The target is UPF0225 protein Tgr7_1062.

Target sequence: MNHEPCPCGSGKAYEACCGAYHAGEALPETAEQLMRSRYSAFVRGDADYLLATWHSSTRPASLDLDARVKWLGLKVHAATAGGPGDESGTVSFVARHKIGGRAYRLEETSRFVREAGRWVYVDGDVS

Starting nanobody, numbered sequentially along its chain: QVQLVESGGGPVEAGGSLRLSCAASGRTFNIYNMAWFRQAPGKEREFLSVLFIHTYATSIADSVKGRFTMSRDPAKITVYLQMNGLKPEDTAVYYCAAEERNKSRKPRSPDGYDDWGQGTQVTVSS

Predicted structure:
């Protein structure tokens, strides 16, 4: 069992948080869980997970992650809808990264919907 | 608005390499994606690659995979297209494009992009 903290900042160990989703052992039940799992996939370089959880209409044909990026943390500010019984939802967050010796901040409200019963990422508004 | 300026085009012999640059200026904090397209005479614009500005992730068209790569300068909104193993079929005007708004996106379609550069000519001689 991997006891390292989950990159998503939930306070849980990776294996007990996003790791279960990445391993295909469980599906995120909420848009926030999905969003956190996608952040952790960026941290881990898991492009396949990112593609698999991307809405078919917005999904790129392939995805190459930039190994120079070091993700520094995620803070989720809000979620609107996106619960277990919902068909759509949004998640607002700040993610930080470092590249080329400089730190940067991304603030986004991401949109999520169910596609074939699973939560998937559609797109987002950066603020 | 966002202004895009491509550079680095020109003549090159088959098998050669070129590196195209696209510098963005203006309201660049609104840019979500930047992409490269090309248009050969008598053809429609062809998607080549997209870079997601805030994650640096890229996606590249199957037709140029293995030969072309897209990247970004971490210090600014400048993207590059590294083109290797160039063929006469690669002769075209190469366009940089930017999507400023985060709505339903079509990253492989010209219709998904709000801003376009003037284009830079690449001519590959046999």
């Amino acid at each position: 069992m991997n006891h390292e903290p989950c990159p998503c900042g939930s306070g849980k160990a990776y294996e007990a948080c996003c790791g279960a989703y990445h391993a295909g052992e469980a599906l995120p039940e909420t848009a926030e869980q999905l969003m956190r799992s996608r952040y952790s996939a960026f941290v881990r370089g898991d492009a396949d997970y990112l593609l698999a959880t991307w809405h078919s209409s917005t999904r790129p044909a392939s995805l190459d992650l930039d190994a120079r990026v070091k993700w520094l943390g995620l803070k989720v500010h809000a979620a609107t809808a996106g619960g277990p019984g919902d068909e759509s939802g949004t998640v607002s967050f700040v993610a930080r990264h470092k590249i080329g010796g400089r730190a940067y901040r991304l603030e986004e409200t991401s949109r999520f919907v169910r596609e074939a019963g699973r939560w998937v990422y559609v797109d987002g508004d950066v603020s | 608005q966002v202004q895009l300026v491509e550079s680095g085009g020109g003549p090159v012999e088959a098998g050669g390499s070129l590196r195209l640059s696209c510098a963005a200026s203006g309201r660049t904090f609104n840019i979500y994606n930047m992409a490269w397209f090309r248009q050969a005479p008598g053809k429609e614009r062809e998607f080549l690659s997209v870079l997601f500005i805030h994650t640096y992730a890229t996606s590249i068209a199957d037709s140029v995979k293995g030969r072309f790569t897209m990247s970004r300068d971490p210090a600014k909104i400048t993207v590059y297209l590294q083109m290797n193993g160039l063929k006469p079929e690669d002769t075209a005007v190469y366009y940089c494009a930017a999507e400023e708004r985060n709505k339903s996106r079509k990253p492989r379609s010209p219709d998904g992009y709000d801003d376009w550069g003037q284009g830079t000519q690449v001519t590959v001689s046999s």

Every structure and binding outcome described here was computed, and none was measured.

## Variant 1

Tyr56→Leu in the binder likely made it a far poorer binder than the baseline, here the starting design. Tyr56, in CDR2, had packed against the target's Asp66, Val69, His97 and Ile99 and hydrogen-bonded to His97. With leucine, the complex could not be modelled reliably. Leucine is hydrophobic but lacks tyrosine's reach, flat ring and hydroxyl, which suggests that this site needed more than a greasy side chain.

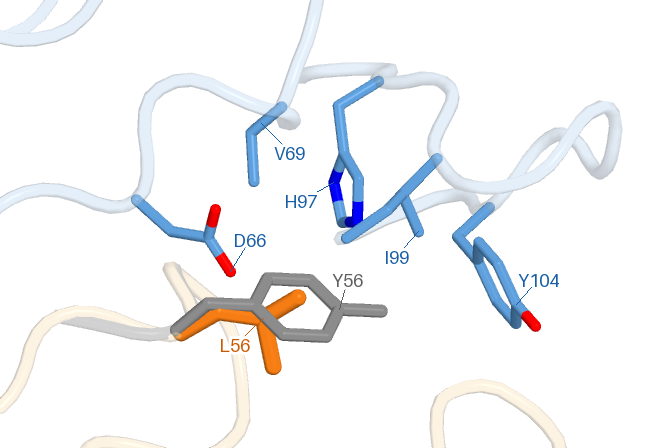
Tyr56→Leu, with the old side chain gray, the new one orange, and target residues Asp66, Val69, His97, Ile99 and Tyr104 blue. Here and below, any dashes link polar atoms that lie close in one sampled model; the text counts only contacts that most of the models share.

## Variant 2

Against the baseline, the Phe29→Asp/Tyr32→Arg variant was predicted to bind tighter. Both positions lie in CDR1, and residue 29 had no consistent target contact in either form. Tyr32 had rested on the target's Val126, whereas arginine hydrogen-bonded to the Gly124 backbone and formed a salt bridge with Asp125. A long, positive side chain plausibly suited this acidic strand, though neither edit was tested alone. Both went into the new baseline.

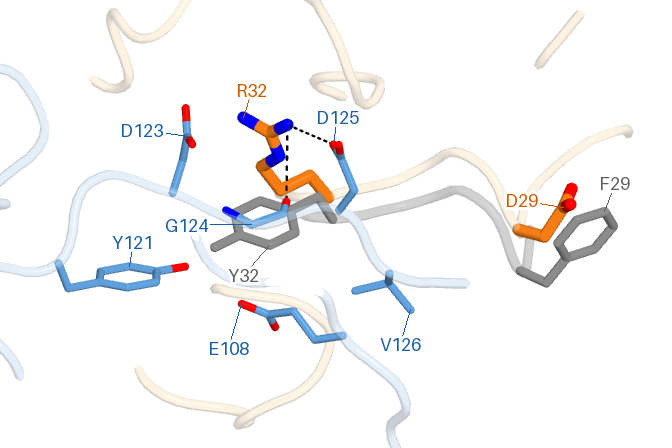
Phe29→Asp/Tyr32→Arg, shown with target Glu108, Tyr121 and Asp123 through Val126.

## Variant 3

His54→Leu/Arg101→Asp seemed to hurt predicted binding. CDR2's His54 had lain against the target's Leu106 and Val126, but the nanobody now docked differently, with Leu54 on Val69 and His97. In CDR3, Arg101 had had no regular partner, while Asp101 formed a salt bridge with the target's Arg102. The new contacts apparently did not make up for leaving the old arrangement, and the baseline stayed.

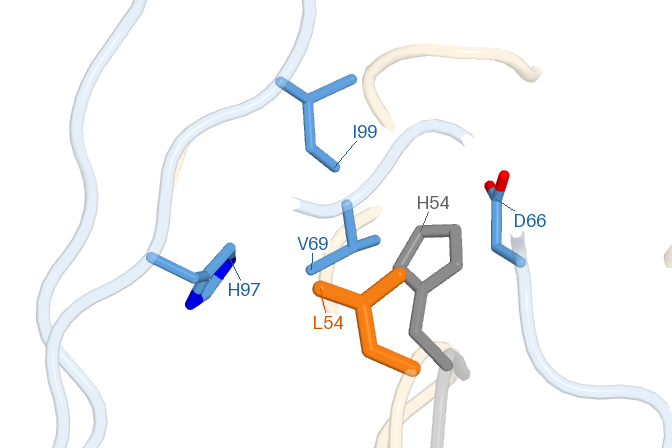
His54→Leu, with the old binder overlaid on the new pose, near target Asp66, Val69, His97 and Ile99.

## Variant 4

The His54→Trp/Tyr56→Asn variant probably bound much less strongly, according to the modelling. It gave no trustworthy pose to compare with the baseline's CDR2 contacts. Asparagine can hydrogen-bond but offers little surface for the target's Val69 and Ile99, and tryptophan is much bulkier than histidine. Either edit could have contributed, and both were dropped.

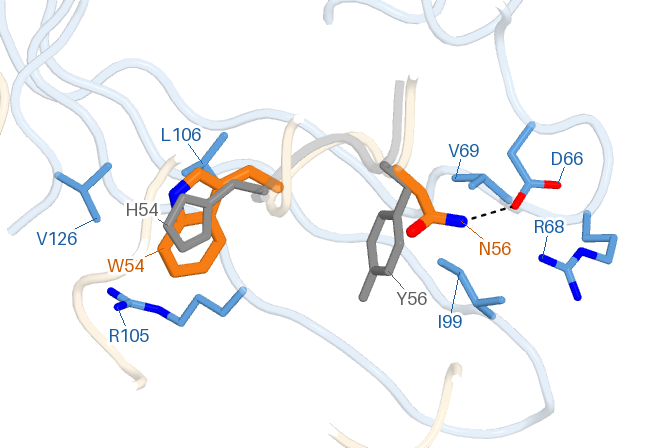
His54→Trp/Tyr56→Asn, shown with target Asp66, Val69, Ile99, Leu106 and Val126.

## Variant 5

For Thr55→Phe/Arg105→Lys, the computed verdict was an impaired binder. CDR2's Thr55 had packed on the target's Phe42 and Trp71; phenylalanine kept Phe42 but exchanged Trp71 for Trp54 and Tyr121. In CDR3, Arg105 had only grazed target Ser57 and Thr58. Lysine instead packed on Asp123 and paired with Asp125, but came close to the similarly charged Arg111.

Nearby contacts shifted too. Binder Tyr56 traded its packing on target Asp66 for a backbone hydrogen bond, binder Ala57 gained Leu65, and binder Pro74 lost its backbone bond to Tyr104. The larger ring may have displaced CDR2, or charge repulsion may have mattered. Neither edit was kept.

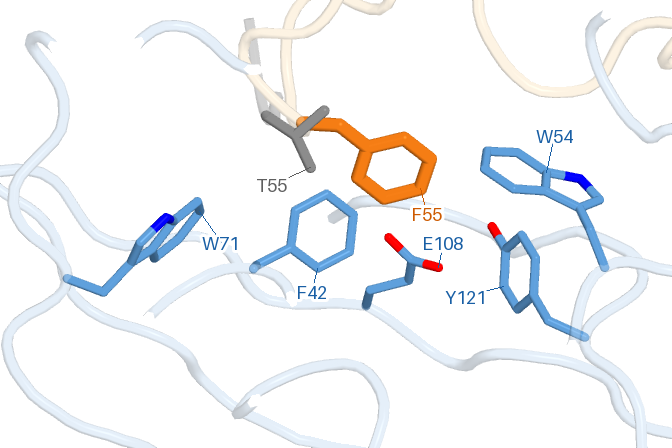
Thr55→Phe, shown with target Phe42, Trp54, Trp71, Glu108 and Tyr121.

## Variant 6

Arg32→Gln/Asn102→Arg left the binder's predicted affinity about on par with the baseline. Glutamine gave up the bonds to target Gly124 and Asp125 and packed on Val126. CDR3 position 102 only brushed Asp125, before and after, and binder Tyr56 lost its hydrogen bond to His97. Those bonds therefore did not look indispensable, although the added arginine may have offered some compensation. The baseline was retained.

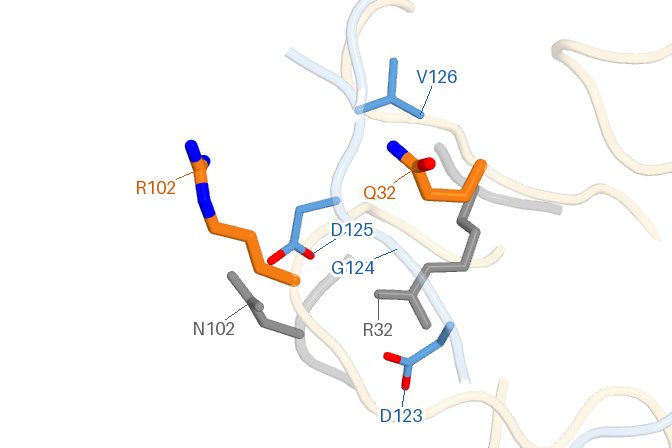
Arg32→Gln/Asn102→Arg beside target Asp123, Gly124, Asp125 and Val126.

## Variant 7

Compared with the baseline, the Arg32→Thr/Tyr56→Leu variant was expected to bind far more weakly. It removed both the arginine that reached target Asp125 and the ring that lay against His97, and no dependable complex emerged. Tyr56→Leu had done the same by itself, so this said little about threonine at 32. Both edits were discarded.

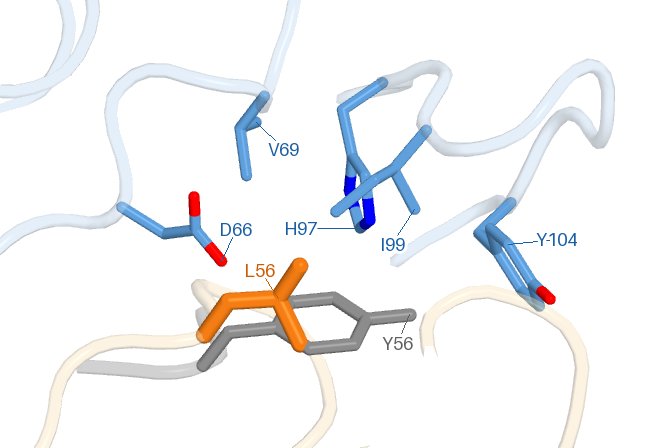
Tyr56→Leu among target Asp66, Val69, His97, Ile99 and Tyr104.

## Variant 8

Arg32→Trp/Ser59→Gly appeared to hurt modelled binding badly. Tryptophan replaced arginine's polar bonds with packing on target Glu108 and Val126. CDR2's Ser59 had hydrogen-bonded to both the backbone and side chain of target Ser62, which glycine hardly reached. Binder Ile60 gained a backbone bond to Ser62 and binder Arg101 met Val126, but Tyr56 lost its bond to His97. Glycine has no hydroxyl and adds flexibility, so it may have loosened CDR2, though tryptophan could share the blame. The baseline stood.

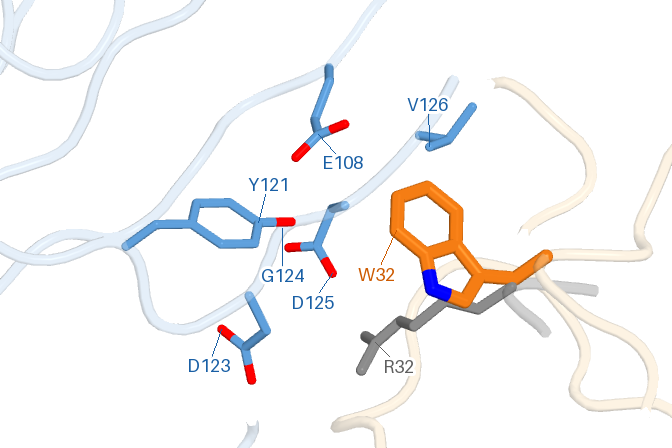
Arg32→Trp, shown with target Glu108, Tyr121 and Asp123 through Val126.

## Variant 9

The Thr58→Ile/Arg108→Ile variant was predicted to bind much less strongly. Binder position 58, in CDR2, kept its backbone-to-backbone hydrogen bond with target Asp64. In CDR3, Ile108 lost arginine's faint contact with target Ala61, and Tyr56 again lost its bond to His97. That bond had also disappeared in variant 6 without an overall penalty, so the contacts did not explain a drop this large. Neither edit was carried forward.

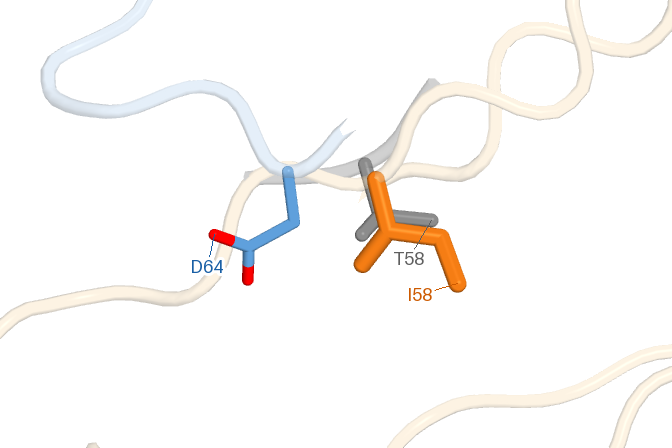
Thr58→Ile next to target Asp64.

## Variant 10

The prediction for Tyr56→Ile/Arg105→Leu was a severely impaired binder, with no convincing pose. Arg105 had been only at the fringe of the interface, near target Ser57 and Thr58, while Tyr56 had been extensively engaged. The likelier cause was that isoleucine, like leucine, could not stand in for the ring. The baseline was unchanged.

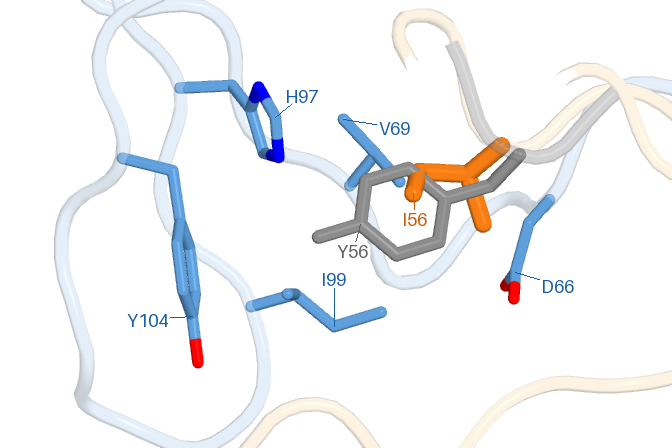
Tyr56→Ile among target Asp66, Val69, His97, Ile99 and Tyr104.

## Variant 11

With Pro107→Leu/Ser109→Asp, the nanobody was likely a better binder than the baseline in the predictions. Neither CDR3 position had contacted the target consistently. Leu107 now lightly touched target Thr58 and Pro60, and Asp109 still had no partner. So small a change in contacts did not account for the gain, though replacing a rigid proline might have let the loop settle differently. Both edits joined the baseline.

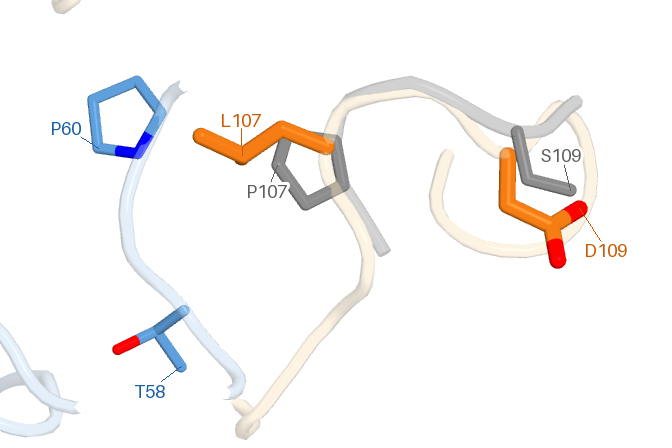
Pro107→Leu/Ser109→Asp near target Thr58 and Pro60.

## Variant 12

Next to this updated baseline, the Tyr56→Met/Asn102→Tyr variant had far weaker computed binding and could not be placed on the target with confidence. Asn102 had merely skimmed target Asp125, while Tyr56 still packed on its four partners, although without the His97 hydrogen bond. Methionine is long and flexible but has no ring, so the result again pointed to tyrosine's shape. Both edits were set aside.

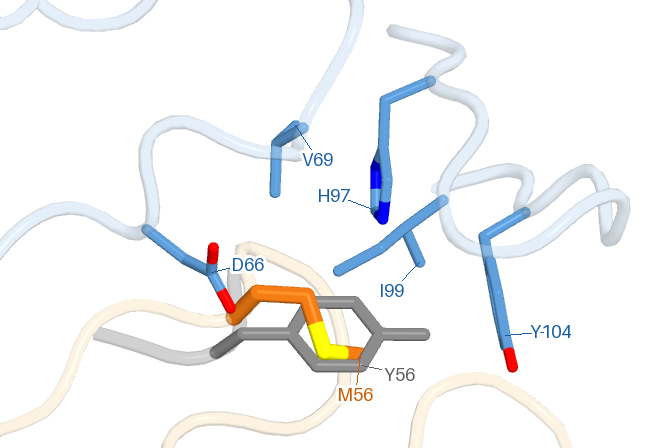
Tyr56→Met among target Asp66, Val69, His97, Ile99 and Tyr104.

## Variant 13

His54→Tyr, made alone, seemed to hurt binding in the model. Tyrosine lay against target Leu106 and Val126 just as histidine had, but the framework residue Arg72 lost a backbone hydrogen bond to target Arg68. The larger ring found no additional partners and may have nudged the nanobody out of position. Histidine stayed.

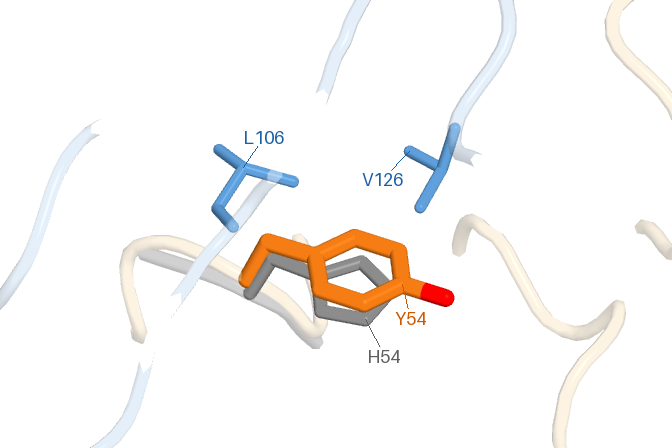
His54→Tyr against target Leu106 and Val126.

## Variant 14

The Asn102→Leu/Ser104→His variant probably bound less strongly, going by the prediction. Both CDR3 residues had made only glancing contacts, Asn102 with target Asp125 and Ser104 with target Thr58 and Asp123. Leucine now packed on Asp123 and Gly124, histidine hydrogen-bonded to Arg111 and Asp123, and binder Arg32 regained a salt bridge to Asp125 that had lapsed in the baseline. These gains left the decline unexplained, although covering an aspartate with leucine can cost it hydration. Neither edit was adopted.

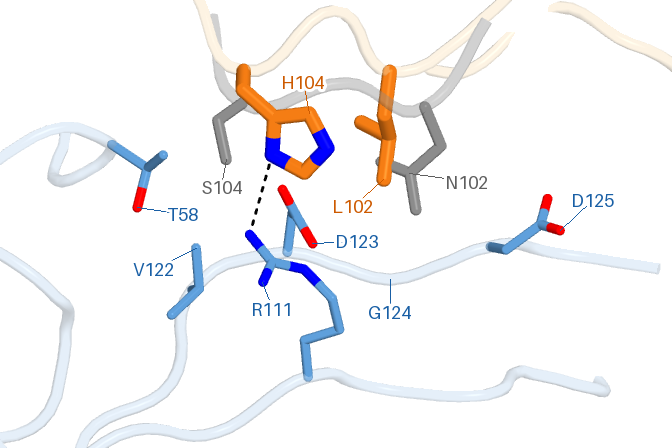
Asn102→Leu/Ser104→His, shown with target Thr58, Arg111 and Val122 through Asp125.

## Variant 15

Arg32→Leu/His54→Phe came out as a heavily impaired binder in the calculations. Arg32, by now only just touching target Asp123 and Gly124, gave way to a leucine on Val126. Phe54 kept Leu106, left Val126, and reached target Trp71, Ala95, His97, Tyr104 and Arg105, adding a backbone bond to His97.

Meanwhile, binder Phe52 lost target Pro60, Tyr56 lost His97, and Arg72 lost Arg68. Phenylalanine seems to have gained its contacts at the expense of other residues, although the two edits could not be separated. The baseline held.

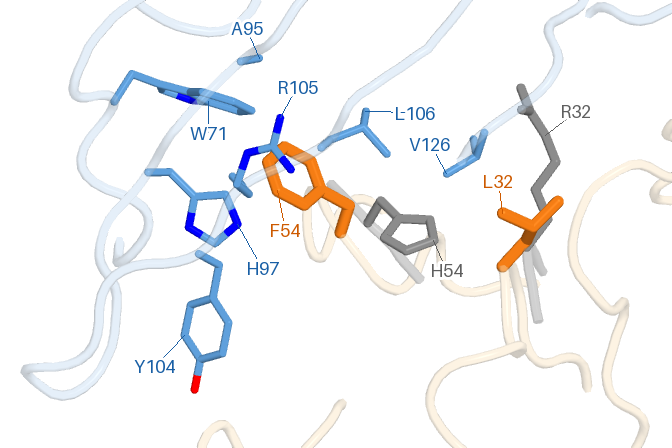
Arg32→Leu/His54→Phe, shown with target Trp71, Ala95, His97, Tyr104, Leu106 and Val126.

## Variant 16

His54→Trp/Asn102→Lys in the binder gave a much poorer predicted affinity than the baseline. Tryptophan kept histidine's partners, target Leu106 and Val126, while lysine only skirted Asp123 and Asp125, much as asparagine had skirted Asp125. Binder Tyr56 stopped packing on His97. As with phenylalanine and tyrosine, a bigger ring at 54 coincided with a loss elsewhere, suggesting that it disturbed the seating of CDR2. Both edits were rejected.

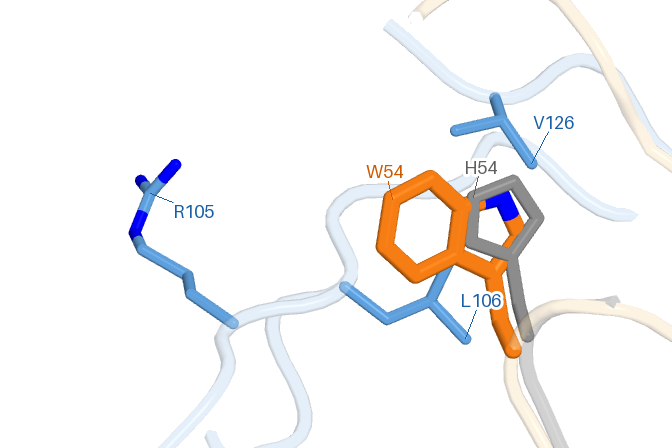
His54→Trp beside target Arg105, Leu106 and Val126.

## Variant 17

The Thr58→Trp variant was predicted to bind tighter than the baseline. Binder position 58 kept its backbone hydrogen bond to target Asp64, and the new side chain also packed along Asp64, Leu65 and Asp66. The broad indole presumably covered a stretch of loop that the shorter threonine and isoleucine had not. This edit was made alone, so the gain could be assigned to it, and it was kept.

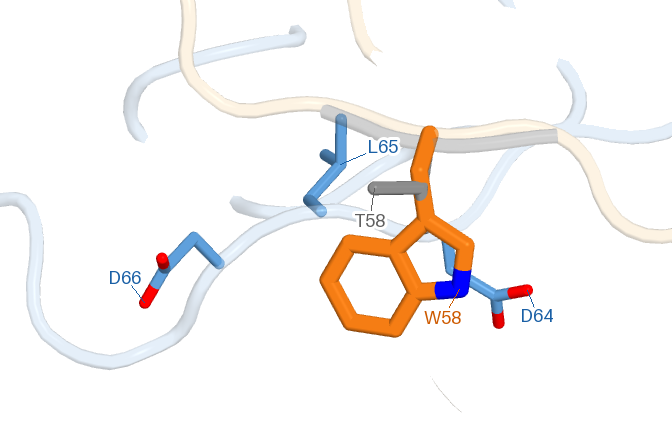
Thr58→Trp along target Asp64, Leu65 and Asp66.

## The resulting design

The best design overall carried Phe29→Asp/Tyr32→Arg/Thr58→Trp/Pro107→Leu/Ser109→Asp. It was predicted to bind far better than the starting nanobody, with a confidently modelled interface.

Final sequence: QVQLVESGGGPVEAGGSLRLSCAASGRTDNIRNMAWFRQAPGKEREFLSVLFIHTYAWSIADSVKGRFTMSRDPAKITVYLQMNGLKPEDTAVYYCAAEERNKSRKLRDPDGYDDWGQGTQVTVSS

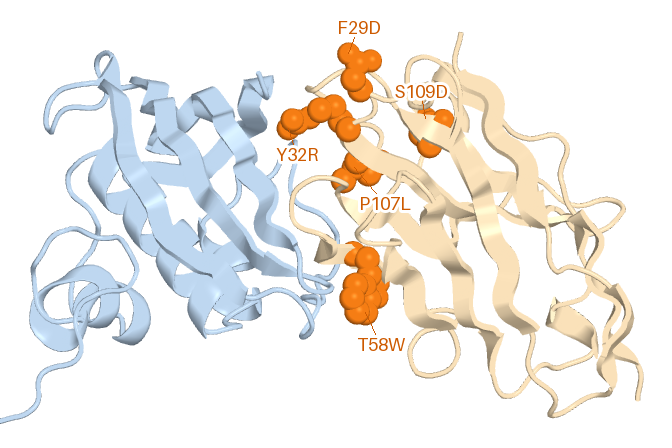
The whole final complex, with the target pale blue, the binder pale orange, and side chains that differ from the start as orange spheres.

## What this target wants

The predictions favored an interface carried by CDR2, above all by tyrosine at 56 against the target's Asp66, Val69, His97 and Ile99. Every variant replacing it lost a reliable pose. They also favored a compact histidine at 54 on target Leu106 and Val126, and a broad tryptophan at 58 along the Asp64 to Asp66 loop.

Around these, the best design kept hydrophobic Phe52 on target Trp54, Pro60 and Leu63, small Thr55 on Phe42, Ala57 on Leu63, and Ser59 hydrogen-bonded to Ser62. Framework residues Ile60, Arg72 and Pro74 added backbone bonds. At binder position 32, the predictions leaned toward a long polar residue facing the target's Asp123 to Val126 strand. Arginine ended up contacting Gly124 and Val126, so its salt bridge appeared optional. Asp29, Leu107 and Asp109 were favored only as members of pairs, for unclear reasons.

The predictions argued against non-aromatic residues at 56 and against leucine or larger rings at 54. On weaker evidence from paired edits, they also disfavored bulk at 55 and glycine at 59. Added contacts looked most useful when they left the existing CDR2 arrangement intact.